# Editing a nanobody against a Pseudomonadota thioesterase

Target sequence: MAAEVFIQRFLVAPGDIDELGHVNNIVYLRYAQEMAIAHWRSRALPEMVDAYVWVVTRHEVDYRAQLELGDEVEVRTWVDEAPRGPSWIRFVEVYKAGADKPSAQIKSNWVLLDAQTRRMKRVPPEMAARFMIDQNAG

Starting nanobody (VHH): QVQLQESGGGLVQPGGSLRLSCAASGSTSSIYFMGWYRQAPGKQRELVAAIFISGNTFYADSVKGRFTISRDNAKNTVYLQMNSLKPEDTAVYYCTAFDERSLKDYWGQGTQVTVSS

Predicted starting complex, target first:
Amino acid sequence: MAAEVFIQRFLVAPGDIDELGHVNNIVYLRYAQEMAIAHWRSRALPEMVDAYVWVVTRHEVDYRAQLELGDEVEVRTWVDEAPRGPSWIRFVEVYKAGADKPSAQIKSNWVLLDAQTRRMKRVPPEMAARFMIDQNAG
Amino acid sequence: QVQLQESGGGLVQPGGSLRLSCAASGSTSSIYFMGWYRQAPGKQRELVAAIFISGNTFYADSVKGRFTISRDNAKNTVYLQMNSLKPEDTAVYYCTAFDERSLKDYWGQGTQVTVSS
């Protein structure tokens, strides 16, 4: 089993740009959060979306290259091999289209909460499985 | 605290178009995104499109290039323009909104879209 890589493409918008003409460093975290939310909702059952919420506890970001207004970007995200209790590591890479190396690399720790009680919940194995690809499926 | 009302569903021929609307009311100031799910008979509900408060959008692969999500901030309304409709687009379409303050998802009652000859 390998983690599903979820990919989105878009153009850098004017609202993403700081006074120096480059994507603001905080905006990379917004991209990461939006990717995580979209990926979660693309794979989770509706019942899971209603029952659980994810909150982030840590971001680690490596800024490798600048992005500018109108750049086409490809953002890729996937989860770590397995959750650890209520925690699951997520990776996000932001590429300028056609680039061999990412402009930014982001590692985030997400924690699963019960949506109503807000208490931490261990990640159920059946939930985790939805974010994996069976490489041998035929 | 957030109420969602869908409209615009109906019966349409293959290749036709429909525009769905979802109006949000109530405590809407911290809605982080709104979007559309659909549920076809015998299938699981699936995310179709979403628009974040940033204006950034997401589309399921099955609808890319045919569906467009947009938002009218003045009306707190999200639209789903559905073009080049196919029979496999037949489903009940549900509006959803995520409120980042309460960390709750809200759902509309659904609107039926039927694509058939």
């Amino acid at each position: 089993m390998a983690a599903e890589v979820f990919i989105q493409r878009f153009l850098v918008a004017p609202g993403d740009i700081d006074e120096l003409g480059h994507v603001n460093n905080i905006v990379y975290l917004r991209y990461a959060q939006e990717m995580a939310i979209a990926h979660w909702r693309s794979r989770a059952l509706p019942e899971m979306v209603d029952a659980y919420v994810w909150v982030v506890t840590r971001h680690e970001v490596d800024y490798r290259a600048q992005l500018e207004l109108g750049d086409e970007v490809e953002v890729r995200t996937w989860v770590d091999e397995a959750p650890r209790g209520p925690s699951w590591i997520r990776f996000v890479e932001v590429y300028k289209a056609g680039a061999d190396k990412p402009s930014a690399q982001i590692k985030s720790n997400w924690v699963l909460l019960d949506a109503q009680t807000r208490r931490m919940k261990r990640v159920p194995p059946e939930m985790a499985a939805r974010f994996m690809i069976d490489q041998n499926a035929g | 605290q957030v109420q969602l009302q869908e409209s615009g569903g109906g019966l349409v021929q293959p290749g036709g178009s429909l525009r769905l609307s979802c109006a949000a009311s109530g405590s809407t100031s911290s809605i982080y995104f709104m979007g559309w799910y659909r549920q076809a008979p015998g299938k699981q509900r699936e995310l179709v499109a979403a628009i974040f408060i940033s204006g950034n959008t997401f589309y399921a692969d099955s609808v890319k290039g045919r569906f467009t999500i947009s938002r009218d901030n003045a009306k707190n309304t999200v639209y789903l323009q559905m073009n080049s409709l196919k029979p496999e687009d037949t489903a009940v379409y549900y509006c959803t909104a995520f409120d980042e303050r309460s960390l709750k998802d809200y759902w509309g009652q659904g609107t039926q879209v039927t694509v058939s000859s």

The site on the thioesterase lay mostly on helices, including R30, Q33, E34, I37, A38, R41 and P46, with V53 on a strand and R118 in a loop. Both chains are numbered sequentially, without an antibody numbering scheme. Every structure and binding effect described here was predicted by computer rather than measured.

At the start, the binder's Y32 and F33 (CDR1) and F52 (CDR2) gathered around target I37, while its S54 and N56 hydrogen-bonded to target E34. In CDR3, L103 rested against target V53 and R118, and D105 formed a salt bridge with target R41. Each round edited the incumbent, the best design so far, and was compared with it.

## Round 1: D99R, L103T and D105A

These three CDR3 edits were together predicted to impair binding. Binder position 99 had no stable contact before or after. T103 still reached target V53 but no longer R118, which also lost its hydrogen bond to the backbone of binder S102. A105, short and uncharged, gave up the salt bridge with target R41. New contacts from binder Y37 and F58 apparently did not compensate, and the starting design stayed the incumbent.

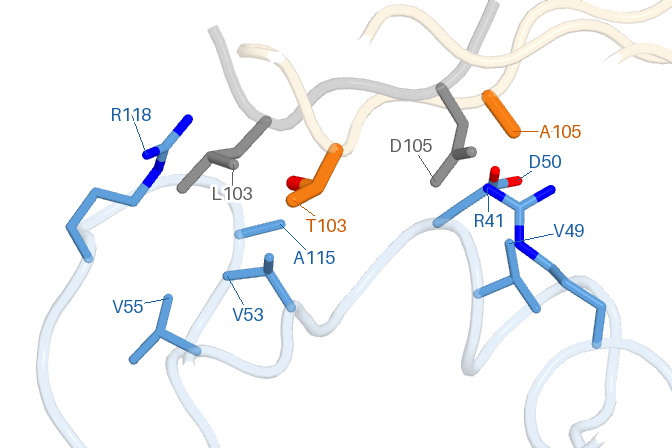
L103T and D105A near target R41, V53 and R118, with old side chains in gray, new ones in orange and target residues in blue. Dashes in these pictures mark polar contacts in a single prediction; only those that persist from model to model count as bonds in the text.

## Round 2: S54W, N56M and D105W

Predicted affinity decreased sharply with this set, which was discarded. Binder S54 had hydrogen-bonded to target R30 and E34, N56 to E34, and D105 had paired with R41. The variant could not be placed reliably on the target. Putting larger, mostly nonpolar side chains against these charged partners was the likely problem, though no single edit can be blamed.

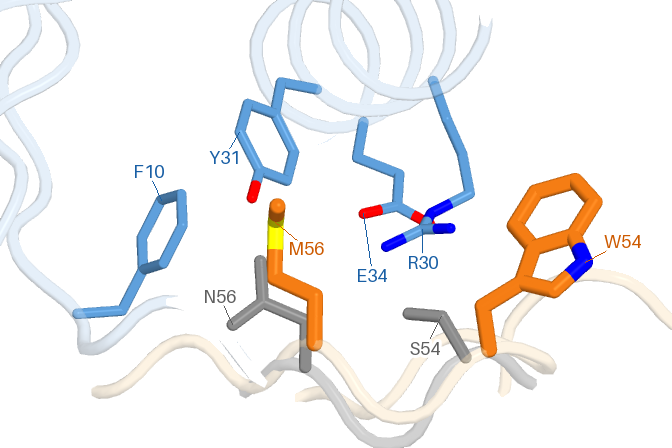
N56M and S54W beside target F10, R30, Y31 and E34.

## Round 3: F33D, F52Y and L103S

This combination ranked far worse, and the incumbent stood. Binder F33 had covered target I37 and R41, F52 had lain against E34 and I37, and L103 against V53 and R118. All three edits made a hydrophobic contact residue more polar, and no dependable model of the complex emerged.

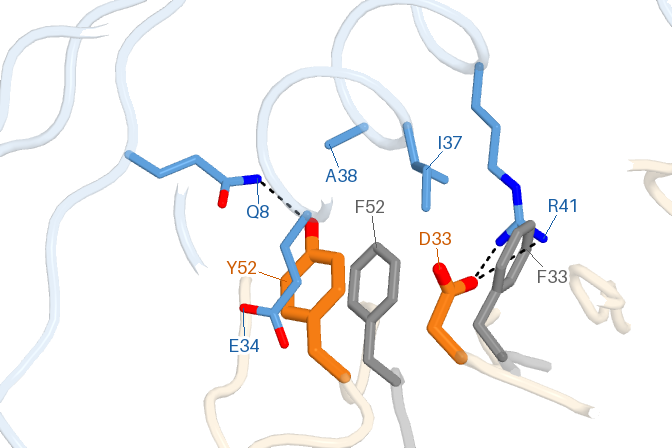
F52Y and F33D with target E34, I37, A38 and R41.

## Round 4: F52Y

On its own, F52Y was predicted to be highly damaging and was dropped. The binder's phenylalanine had fitted against target E34 and I37, whereas the tyrosine variant had no convincing binding mode. Tyrosine adds only a hydroxyl, so the ring tip may have had no room to spare, or no partner for a buried polar group.

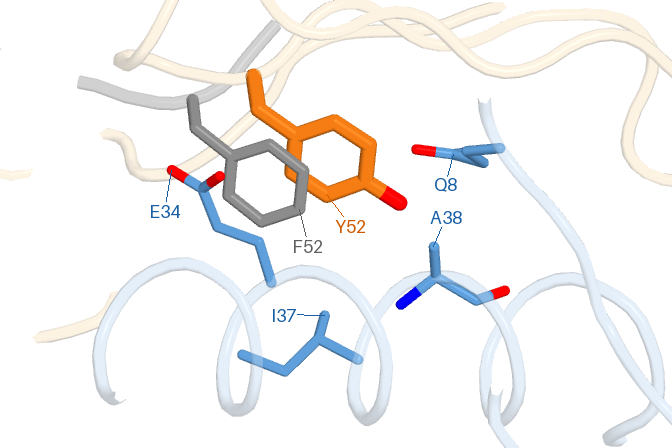
F52Y among target Q8, E34, I37 and A38.

## Round 5: F33N

F33N was predicted to impair binding severely and was not kept. The binder's ring had touched target I37 and R41, but with asparagine the nanobody's placement became uncertain. Arginine has a hydrocarbon stem beneath its charged tip, so these two target residues can offer a nonpolar surface, which a short amide probably covers poorly.

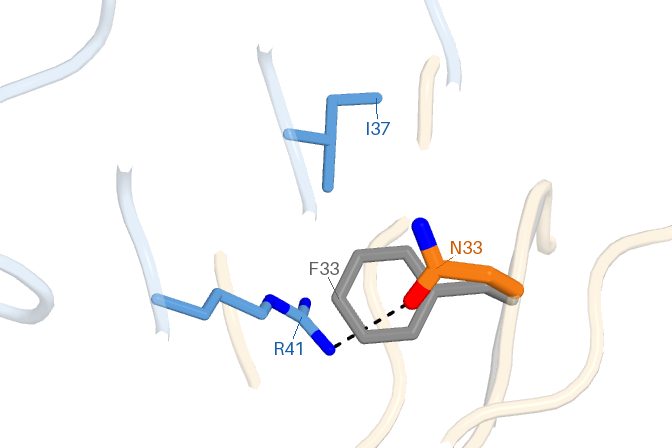
F33N next to target I37 and R41.

## Round 6: Y32T, F58W and S102Q

With these edits the design ranked worse, leaving the incumbent unchanged. Binder Y32 had hydrogen-bonded to target Q33 and leaned on I37, while T32 held no lasting contact. W58 kept the phenylalanine's contacts with target F6, A38 and S42 and added Q8. Binder Q102 preserved the backbone hydrogen bond to target R118. Losing the tyrosine was the most visible cost, although that edit was not isolated.

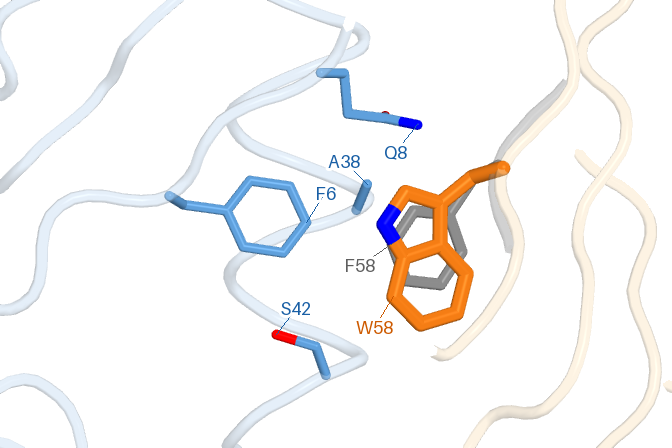
F58W with target F6, Q8, A38 and S42.

## Round 7: R101G

R101G was predicted to improve binding, and the variant became the incumbent. Neither arginine nor glycine at this CDR3 position touched the target consistently, and the only gain was a packing contact between binder N56 and target E34. The contacts therefore explain little. Glycine may have let the loop settle more easily, or removing a positive charge may have suited a site containing target R41 and R118.

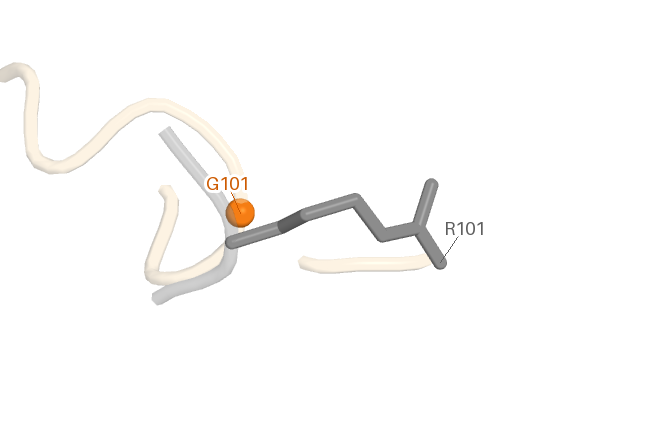
R101G, with no target residue close enough to be drawn.

## Round 8: F33M, T57S and S102Y

Predicted affinity increased with this trio, and all three edits were carried forward. Binder M33 stayed against target R41 but lost the phenylalanine's contact with I37. Binder position 57 only grazed target Q8 before and after, and Y102 kept the backbone hydrogen bond to target R118. No new contact accounts for the gain, and no edit can take sole credit. Methionine did keep position 33 hydrophobic, unlike the aspartate and asparagine tried earlier.

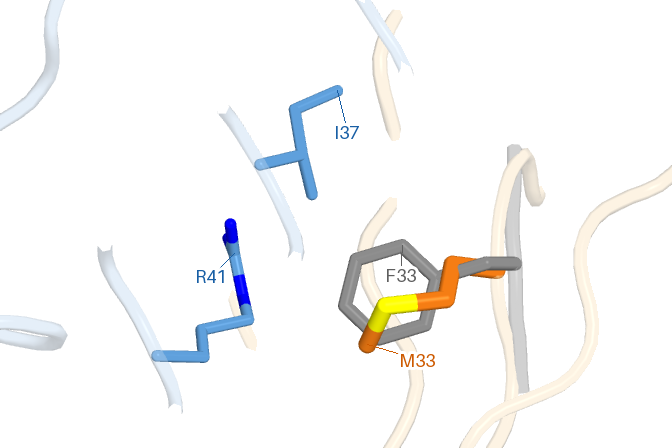
F33M beside target I37 and R41.

## Round 9: L103S

The L103S variant ranked worse and was set aside. The binder's leucine had nestled against target V53 and R118, whereas serine only brushed them. A small polar side chain presumably left uncovered the nonpolar surface that leucine had buried.

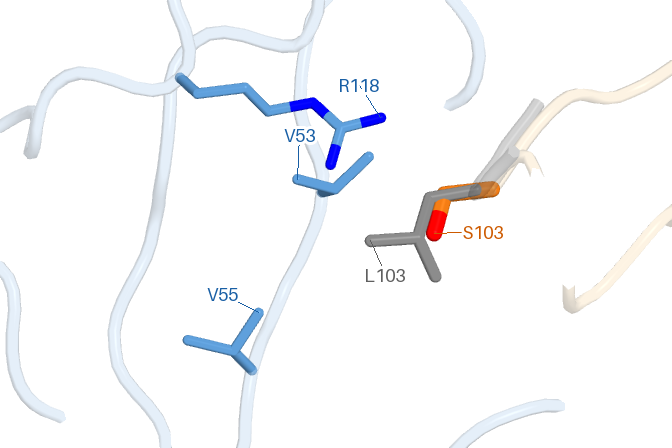
L103S near target V53, V55 and R118.

## Round 10: L103N

Asparagine at the same position was also predicted to be damaging, so leucine stayed. Binder N103 still met target V53, but target R118 lost both its packing with this residue and its hydrogen bond to the backbone of binder Y102. Asparagine resembles leucine in shape, which suggests that nonpolar character mattered here, perhaps also for holding the loop in place.

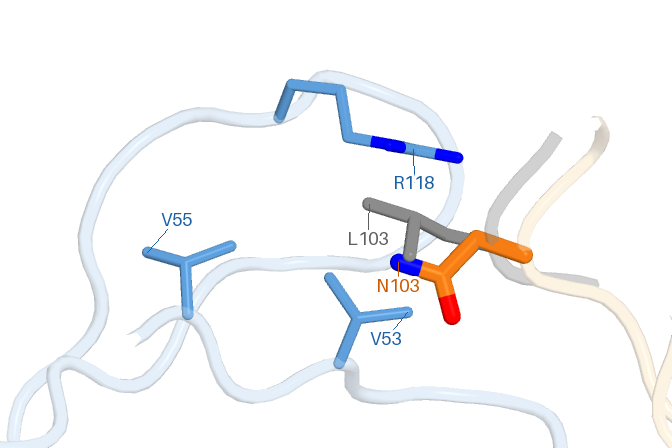
L103N with target V53, V55 and R118.

## Round 11: S54N

Predicted affinity fell steeply with S54N, and the edit was rejected. Like serine, the binder's asparagine lay against target R30 and hydrogen-bonded to E34, so the contacts do not explain the drop. A tight space suited to a small residue would fit both this result and the round that included S54W, but that remains a guess.

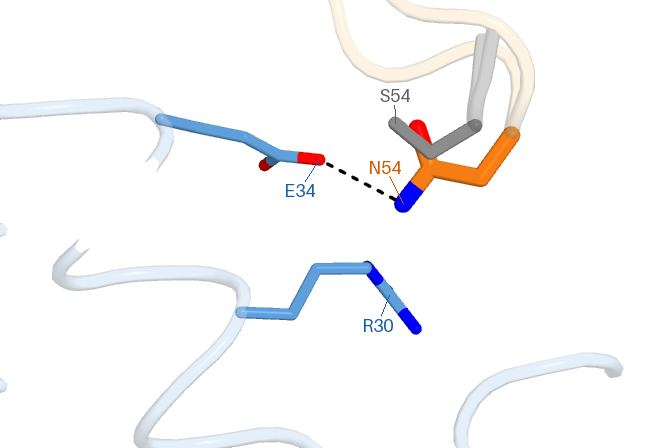
S54N alongside target R30 and E34.

## Round 12: Y59S and F98W

This pair was predicted to be advantageous and gave a new incumbent. Binder Y59 had only skimmed target Q8, and S59 made no stable contact. In CDR3, F98 had rested on target R41, while the larger W98 lay against target V53, a natural nonpolar partner for its ring.

Other contacts shifted too. Binder M33 now reached target I37, and framework Q44 met target P46 and hydrogen-bonded to E47. Binder Y32 lost its hydrogen bond to target Q33, and binder L47 left target R41 and S42. The nanobody may have reseated slightly, but the two edits' contributions cannot be separated.

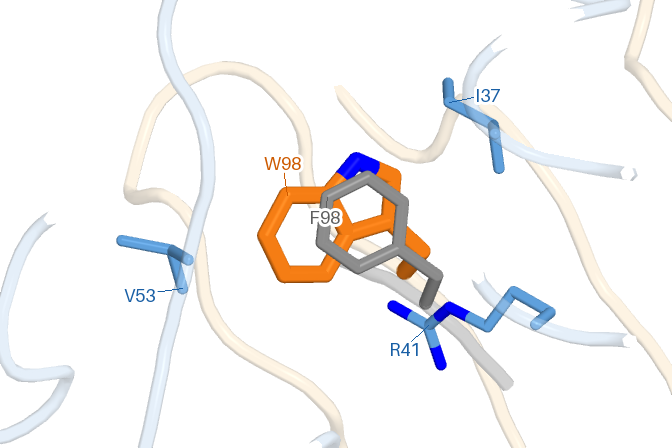
F98W with target I37, R41 and V53.

## Round 13: F52D

F52D ranked far worse than the incumbent and was discarded. The binder's ring had still sat against target E34 and I37, and without it the model found no trustworthy pose. Aspartate removes that nonpolar surface and would put a negative charge near target E34, both plausible penalties.

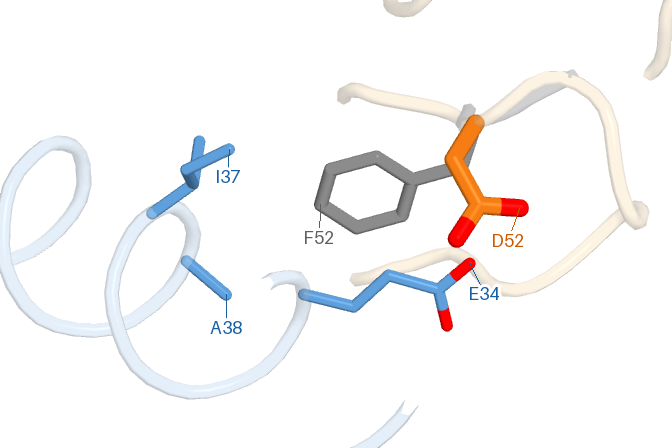
F52D, laid onto the incumbent's pose, with target E34, I37 and A38.

## Round 14: Y32S and F52Y

Together these edits were predicted to impair binding greatly, and neither was kept. Binder Y32 had spanned target Q33, E34 and I37, with F52 sharing the last two. The variant's position on the target was unresolved. Since F52Y alone had done the same to the starting design, the round says little about serine at position 32.

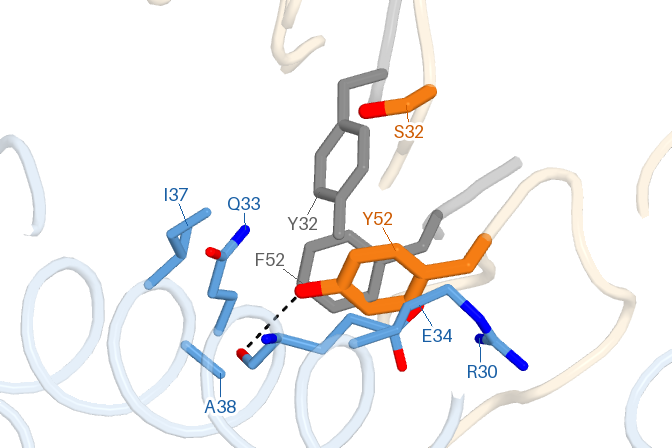
F52Y and Y32S near target Q33, E34, I37 and A38.

## Round 15: F52Y, S57N and W98E

A large decrease in predicted affinity followed, and the incumbent remained. Binder F52 had contacted target E34 and I37, S57 had been at the fringe near Q8, and W98 had covered V53. No reliable complex was obtained. Glutamate is a poor chemical match for valine, but F52Y could account for the result by itself.

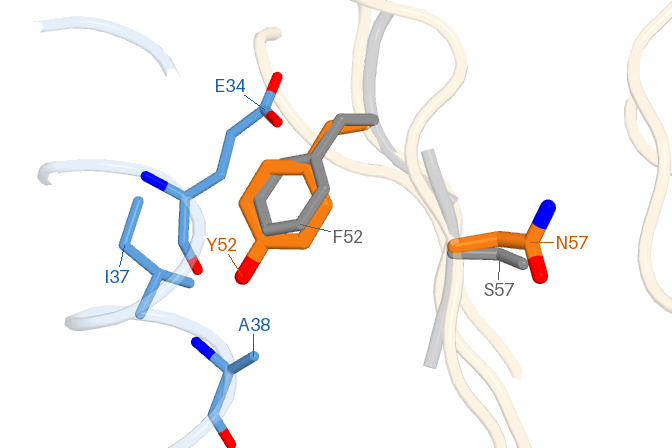
F52Y and S57N, laid onto the incumbent's pose, with target E34, I37 and A38.

## Round 16: F52Y and L103I

This variant ranked far worse and was not adopted. In the incumbent, binder F52 touched target E34 and I37, while L103 packed against V53 and hydrogen-bonded through its backbone to R118. As with every variant carrying F52Y, the binding mode was uncertain, so whether isoleucine could replace leucine remained open.

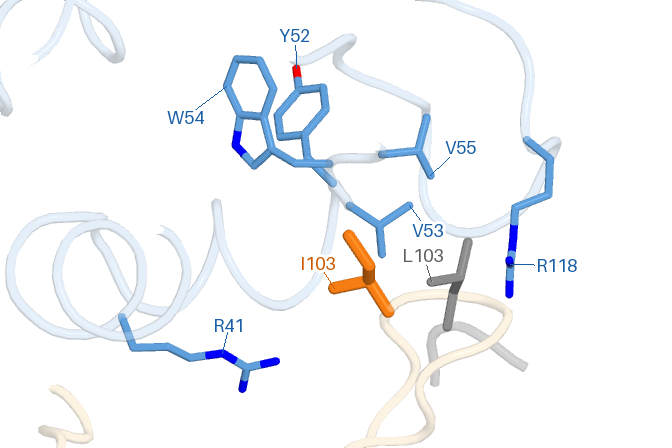
L103I, laid onto the incumbent's pose, near target R41, V53, V55 and R118.

## The resulting design

The best design came from round 12 and carried F33M, T57S, Y59S, F98W, R101G and S102Y. It ranked far better than the start, with a confidently predicted interface.

Final sequence: QVQLQESGGGLVQPGGSLRLSCAASGSTSSIYMMGWYRQAPGKQRELVAAIFISGNSFSADSVKGRFTISRDNAKNTVYLQMNSLKPEDTAVYYCTAWDEGYLKDYWGQGTQVTVSS

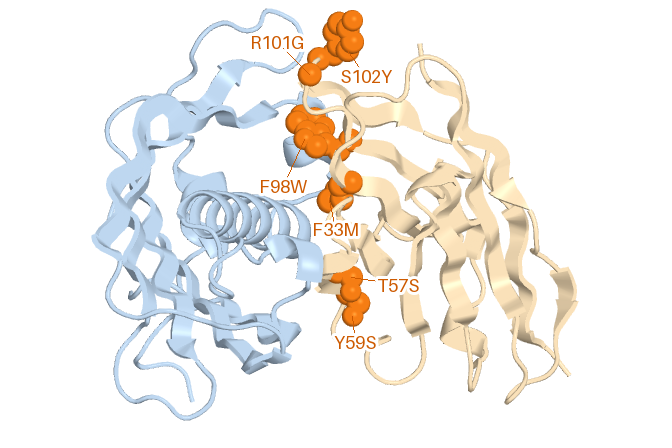
The whole final complex, with the target in pale blue, the binder in pale orange and side chains that differ from the start as orange spheres.

## What this target wants from a binder

The predictions favor hydrophobic cover over target I37 and R41, supplied by binder Y32, M33 and F52. Position 52 appeared to need phenylalanine, as tyrosine and aspartate each greatly reduced predicted affinity. Position 33 accommodated phenylalanine or methionine, but not asparagine. Around target V53 they favor nonpolar bulk, with leucine at binder position 103 and, on evidence from a paired edit, tryptophan at 98.

The favored polar contacts were binder S54 and N56 with target E34, D105 with R41, and the backbone of 102 and 103 with R118. Binder E100 also hydrogen-bonded to target Q33, while framework Q44 and R45 engaged target P46, E47 and D50. Of these positions, only 54 was tested alone.

Away from direct contact, the predictions favor glycine over arginine at binder position 101. They argue against enlarging S54, putting small polar residues at 33 or 103, and adding even a hydroxyl to F52.